The target is putative replication factor A protein 3 from Pulicidae, possibly just one domain of it: MTVKKANGAYMRTCNGMVSLTGLVNNVDSSGRYLNIETTDKINVKVVLNEPLSEALHGWVEIVGQPMGKDTINCSQYVIIQAEKDAEEFDVKAYNYLVHLLNNAHDAFLFEP
The binder is a 70-residue miniprotein, and this is the first working design: LFELLKKFKKAFEKQMKKSKDAKVNKKFVREFRKEYRPKIKDKEDKRLFNMYLNYGLSFVKKAAGFKGNQ

Computed backbone of the complex, before any changes:
């Protein structure tokens, strides 16, 4: 089961599990929904398996199943090194990586 | 650059098979970056290299089964 690294645009064209990176806008009051802005500036709602008990901000990686165009059902998430300075996350390089991974037929994908 | 990324991929996958220790595998990635990043002249190539190695670090965390901050 291959997980493809994606941005907002690629997520919309994928039907399987993806890895999506974005900047946290907020967590809803229930802690069950996370709103992120992707590296290509698409707002995505993340449905969490377990409510967050703490505030979350900064850059995150969401591994999950897309549910429609702007929603992802989160299976697992990882905090990307969340420096206070958000401009240190290189969104242009991330989008280039997404392009490379999805247009080189697994040449650069890590095996599970 | 792409040959360097492939070099990392091969070495990293071998390391991941050799060890299950997330701390050891993260150290492998950091040491690879330290050794090879100064050899990259092009600014955009450095950025892609960094991002690819960060993809490796994330892969180590996911393989260890971490959810959020452990």
């Amino acid at each position: 089961m291959t997980v493809k690294k994606a941005n907002g645009a690629y997520m919309r064209t994928c039907n399987g599990m993806v890895s999506l990176t974005g900047l946290v806008n907020n967590v809803d009051s229930s802690g069950r929904y996370l709103n992120i802005e992707t590296t290509d500036k698409i707002n995505v709602k993340v449905v969490l398996n377990e409510p967050l008990s703490e505030a979350l901000h900064g850059w995150v990686e969401i591994v999950g199943q897309p549910m429609g165009k702007d929603t992802i059902n989160c299976s697992q998430y990882v905090i990307i090194q969340a420096e206070k300075d958000a401009e240190e996350f290189d969104v242009k390089a991330y989008n280039y990586l997404v392009h490379l991974l999805n247009n080189a037929h697994d040449a650069f994908l890590f095996e599970p | 650059l792409f040959e360097l990324l492939k070099k990392f991929k091969k070495a990293f996958e071998k390391q991941m098979k050799k060890s299950k220790d997330a701390k050891v595998n993260k150290k492998f990635v950091r040491e690879f970056r330290k050794e090879y990043r100064p050899k990259i002249k092009d600014k955009e190539d450095k950025r892609l290299f960094n991002m690819y190695l960060n993809y490796g670090l994330s892969f180590v965390k996911k393989a260890a089964g971490f959810k959020g901050n452990q």
The structures, and every gain, loss or absence of change described here, are computed estimates, not measurements.

Claim: the F12R/R47M/K62F variant is predicted to bind better than the working design. Agree or disagree? In the binder, F12 on helix 1 packs against the target's F110. R47 and K62, at opposite ends of helix 3, form salt bridges with the target's D90 and E61. Disagree; it is predicted to bind far worse, and the working design stays. The model finds no placement it trusts, so there are no new contacts to read. Putting a charge where a ring met F110 may be part of the trouble, but the three replacements can't be separated.

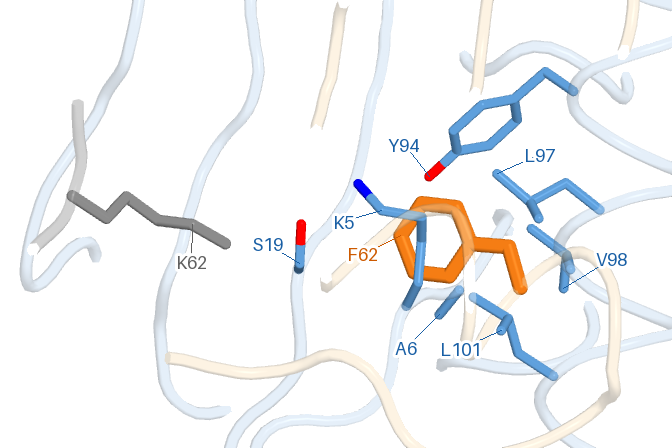
K62F, with the old lysine in gray, the new phenylalanine in orange, and target residues including K5, S19, L97 and L101 in blue, laid onto the earlier design's pose. Here and below, any dashes link polar atoms that lie close in one sampled model; the discussion ignores those that don't recur across predictions.

Is binding predicted to be better after L48F/M51L, or not? Both residues sit on the binder's helix 3. L48 packs on the target's Y96 and L97, while M51 nestles among F89, D90, A93, Y94 and L97. Not better; the prediction is worse, and the working design is kept. Again the model settles on no reliable placement. Both new side chains are still oily, so the contacts leave this result unexplained.

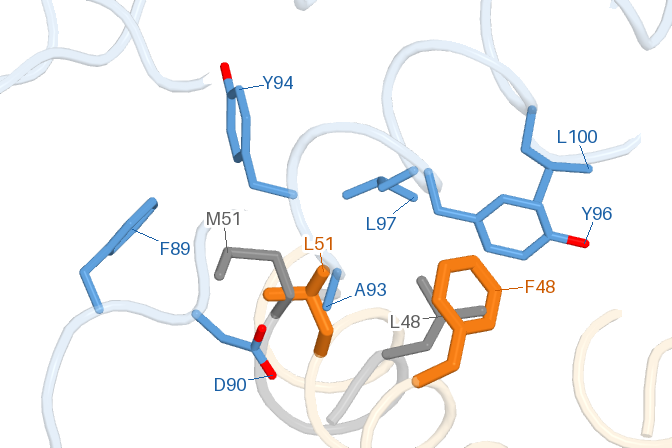
L48F and M51L beside the target's F89, A93, Y94, Y96, L97 and L100.

How would you expect binding to shift, if at all, with F66Y? F66 lies in the loop after helix 3, and its backbone, not its ring, hydrogen-bonds to the target's Q76. Predicted binding doesn't shift noticeably, so F66 stays. Y66 makes only slight contact with Q76, Y77 and V78. The added hydroxyl probably finds little to work with there.

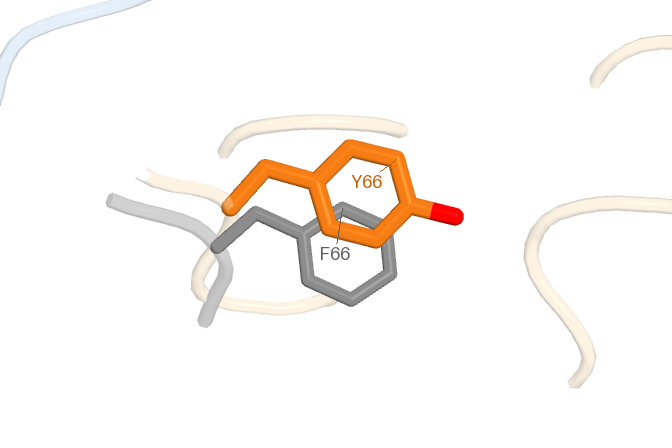
F66Y in the binder's loop, where no target residue is close enough to be drawn.

Would you expect F12P to destabilise the complex? F12 is in the middle of helix 1, with its ring against the target's F110. Yes, the complex is predicted to be much less stable, and F12 remains. No dependable placement comes out of the model. Proline fits poorly inside a helix and also takes away the ring, which is a likely reason.

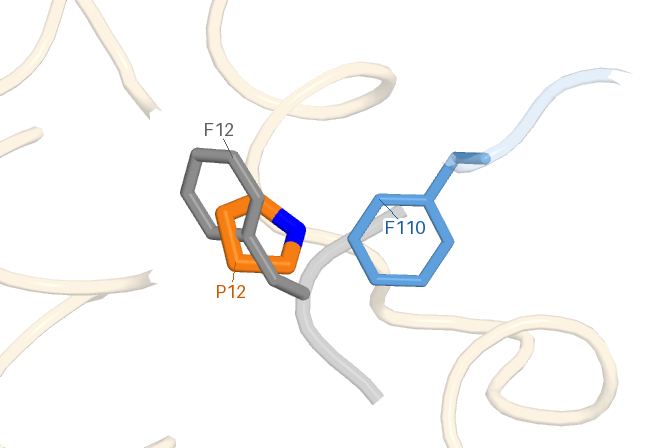
F12P facing the target's F110.

Would M51I/F59Y likely compromise the binder's hold on the target? M51 fills the space between F89, D90, A93, Y94 and L97 of the target. F59, two turns further along helix 3, packs on F110, E111 and P112. Yes, the predicted hold is far weaker, and neither replacement is kept. The model can't place this variant with confidence. Isoleucine is shorter than methionine and may not reach as far, though F59Y could share the blame.

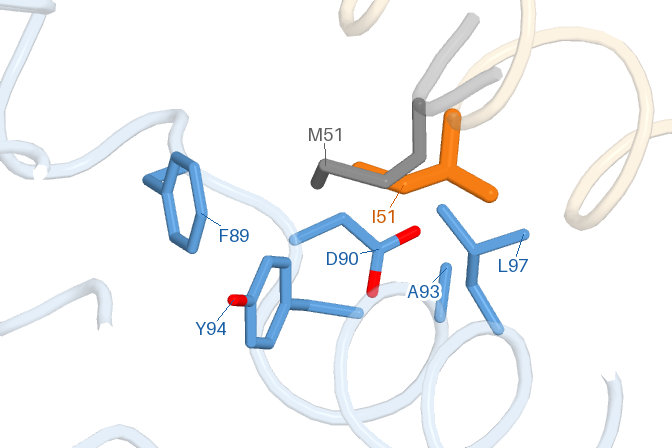
M51I among the target's F89, D90, A93, Y94 and L97.

Claim: with L48F/K67Q, the binder is predicted to improve on the working design. Agree or disagree? L48 rests on the target's Y96 and L97. K67, in the loop after helix 3, forms a salt bridge with E50. Agree, it is predicted to bind better, and both replacements are carried forward. F48 covers Y96, L97 and also L100, while the side chain of Q67 hydrogen-bonds to the backbone of I79. In exchange, K61 no longer packs on V78, and F66's backbone loses its bond to Q76. The larger ring probably covers more oily surface, but the round doesn't show how much each replacement adds.

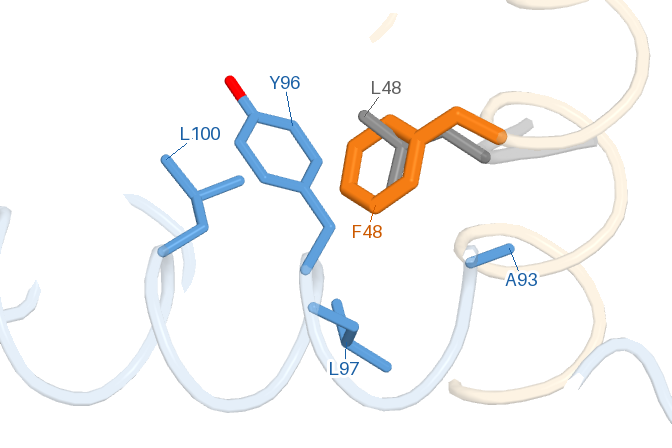
L48F against the target's A93, Y96, L97 and L100.

Is binding predicted to be better after K62I, or not? K62, near the end of helix 3, has a salt bridge with the target's E61 but also sits close to K5, which carries the same charge. Better, yes, and by a wide margin in the prediction, so I62 joins the working design. It packs on the target's V63. Nearby, S58 gains a hydrogen bond to K5, and F66's backbone regains its bond to Q76. An oily side chain probably suits V63 better, and the clash of like charges is gone.

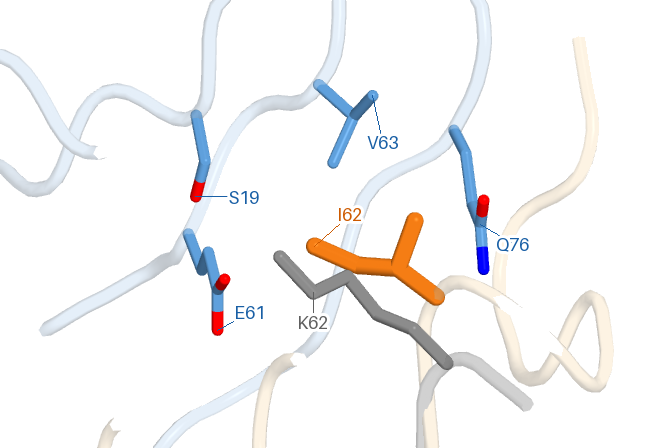
K62I near the target's S19, E61, V63 and Q76.

Which way, if any, would you expect binding to shift with K9F/F66Q? K9, on helix 1, packs along the target's A107, F108 and F110, and its side chain hydrogen-bonds to the backbone of L109. F66 offers its backbone to Q76. Predicted binding shifts sharply downward, and the working design is unchanged. The model gives no trustworthy placement. Phenylalanine can't replace lysine's hydrogen bond, which may matter, but F66Q changes at the same time.

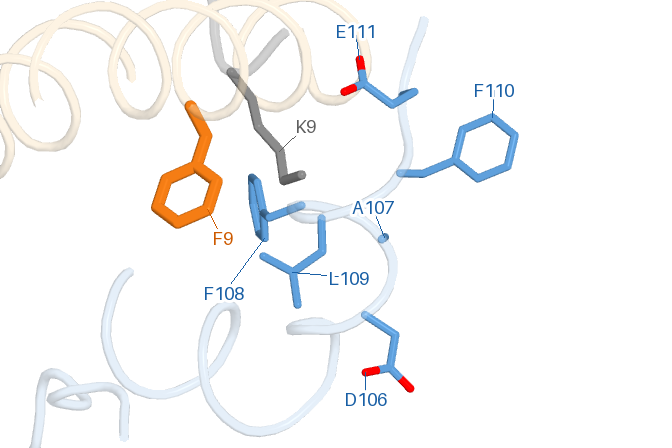
K9F beside the target's A107, F108, L109 and F110.

Would F48L/Y55W/G56Y be likely to destabilise the complex? F48 covers the target's Y96, L97 and L100. Y55 packs on K5, L97, L101 and F110, and its side chain hydrogen-bonds to F110's backbone. G56 only grazes F110. Yes, the complex is predicted to be far less stable, and all three replacements are dropped. L48 touches A93, Y96 and L97 but not L100, W55 keeps only K5 and L101, and Y56 finds no lasting contact. On helix 1, F8 and K9 come away from F110, and E13 loses its bond to E111's backbone. The loss of Y55's hydrogen bond may contribute, but the three can't be told apart.

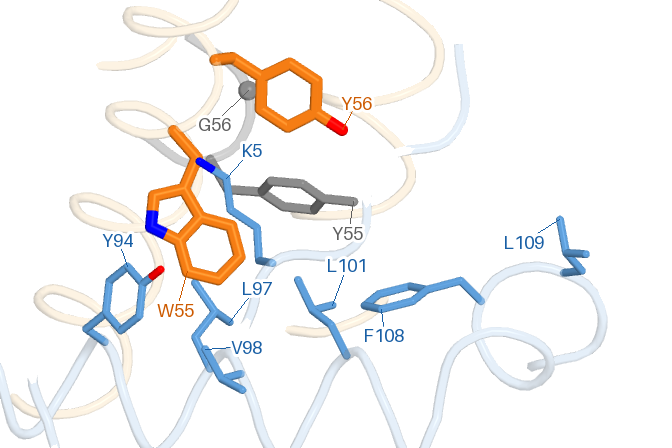
Y55W and G56Y near the target's K5, L97, L101, F108 and L109.

Would M16R/K41E/F66Y be likely to compromise the binder's hold? M16, late in helix 1, and K41, in a loop, have no steady contact with the target. F66's backbone is bonded to Q76. Unlikely; the hold is predicted to tighten greatly, and all three are carried forward. R16's side chain now hydrogen-bonds to the backbone of the target's E111 and P112. E41 still touches nothing, and Y66 keeps the backbone bond to Q76. I62's backbone also bonds to Q76, and Q67 shifts to Y77, while Q70 lets go of L48, N49 and E50. The long, polar arginine probably helps, though this round alone can't prove it.

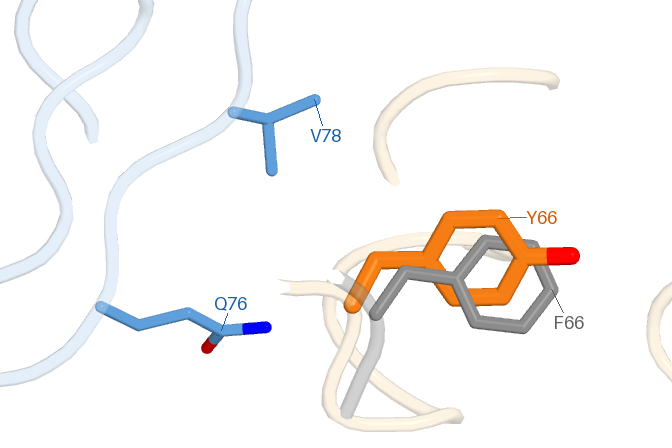
F66Y near the target's Q76 and V78.

Claim: M51G/S58V is predicted to outdo the working design. Agree or disagree? M51 still fills its site among F89, D90, A93, Y94 and L97, and S58's side chain hydrogen-bonds to the target's K5 and E61. Disagree; it is predicted to bind far worse, and neither replacement is kept. The whole binder shifts. G51 just brushes A93 and L97, V58 packs on V3 and S19, and F48 loses L97. Glycine has no side chain to fill the space M51 leaves, a plausible cause, though S58V may add to it.

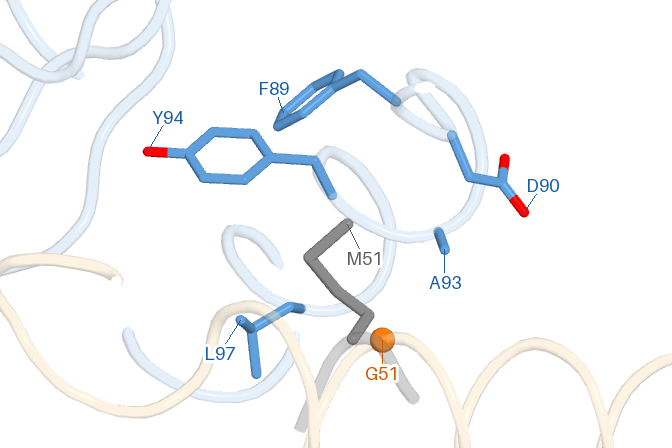
M51G among the target's F89, D90, A93, Y94 and L97.

Is binding predicted to be better after R16G, or not? R16's side chain holds the backbone of the target's E111 and P112. Not better; it is predicted to be far worse, and R16 stays. G16 has no steady contact with the target. With nothing else replaced, the lost hydrogen bonds are the likely reason.

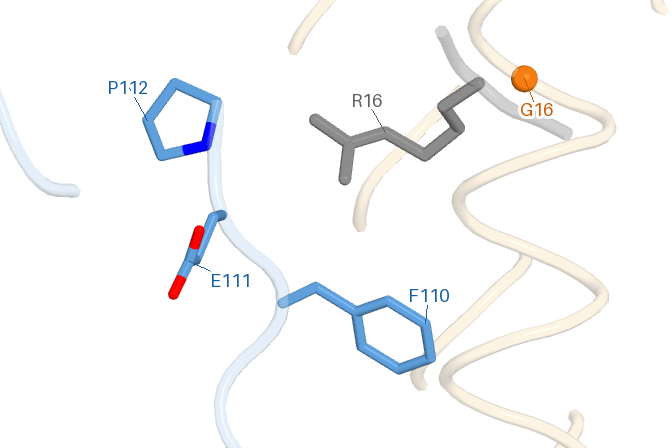
R16G near the target's F110, E111 and P112.

What shift in binding, if any, would you predict for Y66V? Y66's backbone bonds to Q76 beside the end of helix 3. The predicted shift is steeply downward, so Y66 stays. V66 loses that bond and only skims Q76 and Y77. S58 lets go of K5 and E61, and I62's backbone loses Q76. New packing by E13, Q67 and Q70 doesn't make up for it. Valine is smaller than the aromatic residues tolerated here, and may not keep the loop in place.

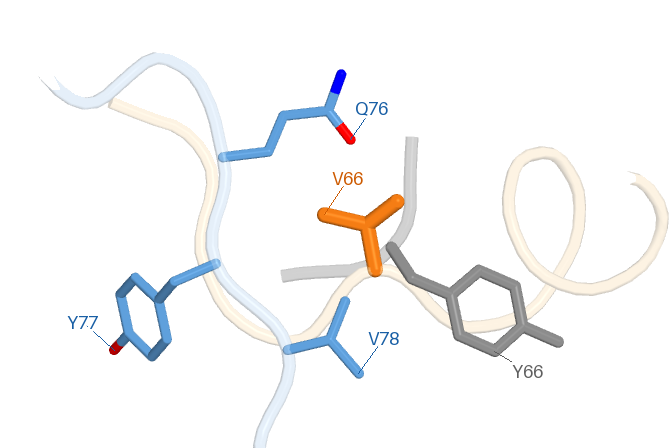
Y66V near the target's Q76, Y77 and V78.

Would you expect F59M/K61Q/G65M to destabilise the complex? F59 packs on the target's F110, while K61 and G65 make only light contact around Q76. Yes, the complex is predicted to be far less stable, and the working design stands. None of the three new residues has a steady contact. The binder moves, costing K9 its packing on A107 and M51 its packing on F89. Losing an aromatic partner for F110 may be part of the reason, though the replacements came together.

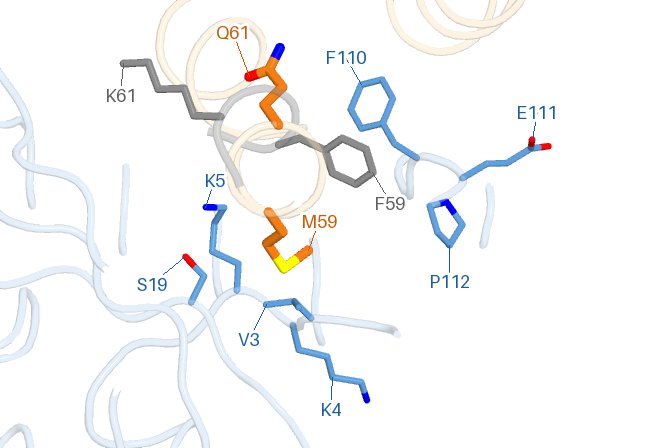
F59M and K61Q near the target's K5, S19, F110, E111 and P112.

Would E13Y be likely to compromise the binder's hold? E13, on helix 1, hydrogen-bonds through its side chain to E111's backbone, although both residues carry negative charge. Yes, the predicted hold is much weaker, and E13 stays. Y13 keeps a bond to E111's backbone, but R16, one turn along, loses its bonds to E111 and P112. The bulky ring may disturb R16, and that would outweigh any relief from the like charges.

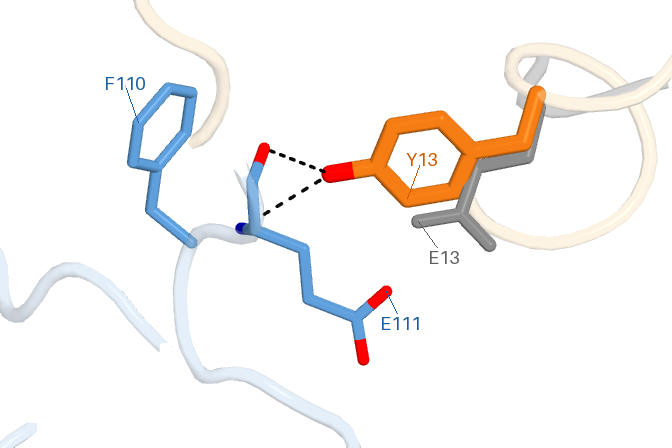
E13Y near the target's F110 and E111, with the old binder laid onto the new pose.

Claim: F2S/Y66H is predicted to be a better binder than the working design. Agree or disagree? F2, at the start of helix 1, packs on the target's F108, and Y66's backbone bonds to Q76. Disagree; the prediction is far worse, and both residues stay. S2 hardly meets F108, H66 has only a slight contact with V78, and K9 loses F108. Small, polar serine offers little to an aromatic partner, but Y66H may be equally to blame.

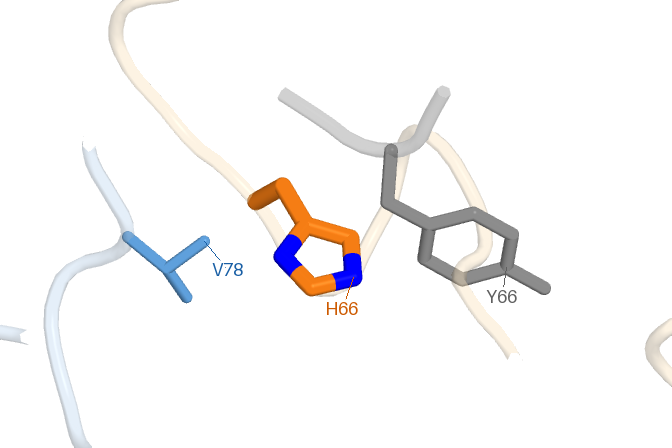
Y66H near the target's V78, with the old binder laid onto the new pose.

The best design overall carries M16R, K41E, L48F, K62I, F66Y and K67Q, and is predicted to bind far better than the first: LFELLKKFKKAFEKQRKKSKDAKVNKKFVREFRKEYRPKIEDKEDKRFFNMYLNYGLSFVKIAAGYQGNQ

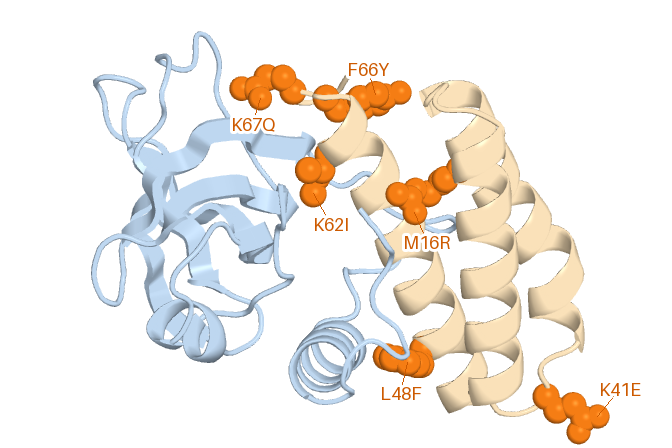
The whole final complex, with the target in pale blue, the binder in pale orange, and the side chains that differ from the start as orange spheres.

What does this target want from a binder? The predictions favor aromatic side chains on helix 1 facing F108 and F110, with F12 the best supported. They also favor a long, polar residue at 16 to hold the backbone of E111 and P112, and the glutamate at 13.

On helix 3, methionine is the safest choice at 51, since leucine, isoleucine and glycine all fare worse, though always alongside other replacements. Phenylalanine at 48 looks good beside Y96, L97 and L100, but its record is mixed and never isolated. Y55 and F59 look worth keeping, with the same doubt. At 62, isoleucine clearly beats lysine beside V63, though phenylalanine fails there in company.

In the loop, position 66 accepts phenylalanine or tyrosine but not valine. Avoid proline within helix 1, and be wary of trading away side chains that hold the target's backbone.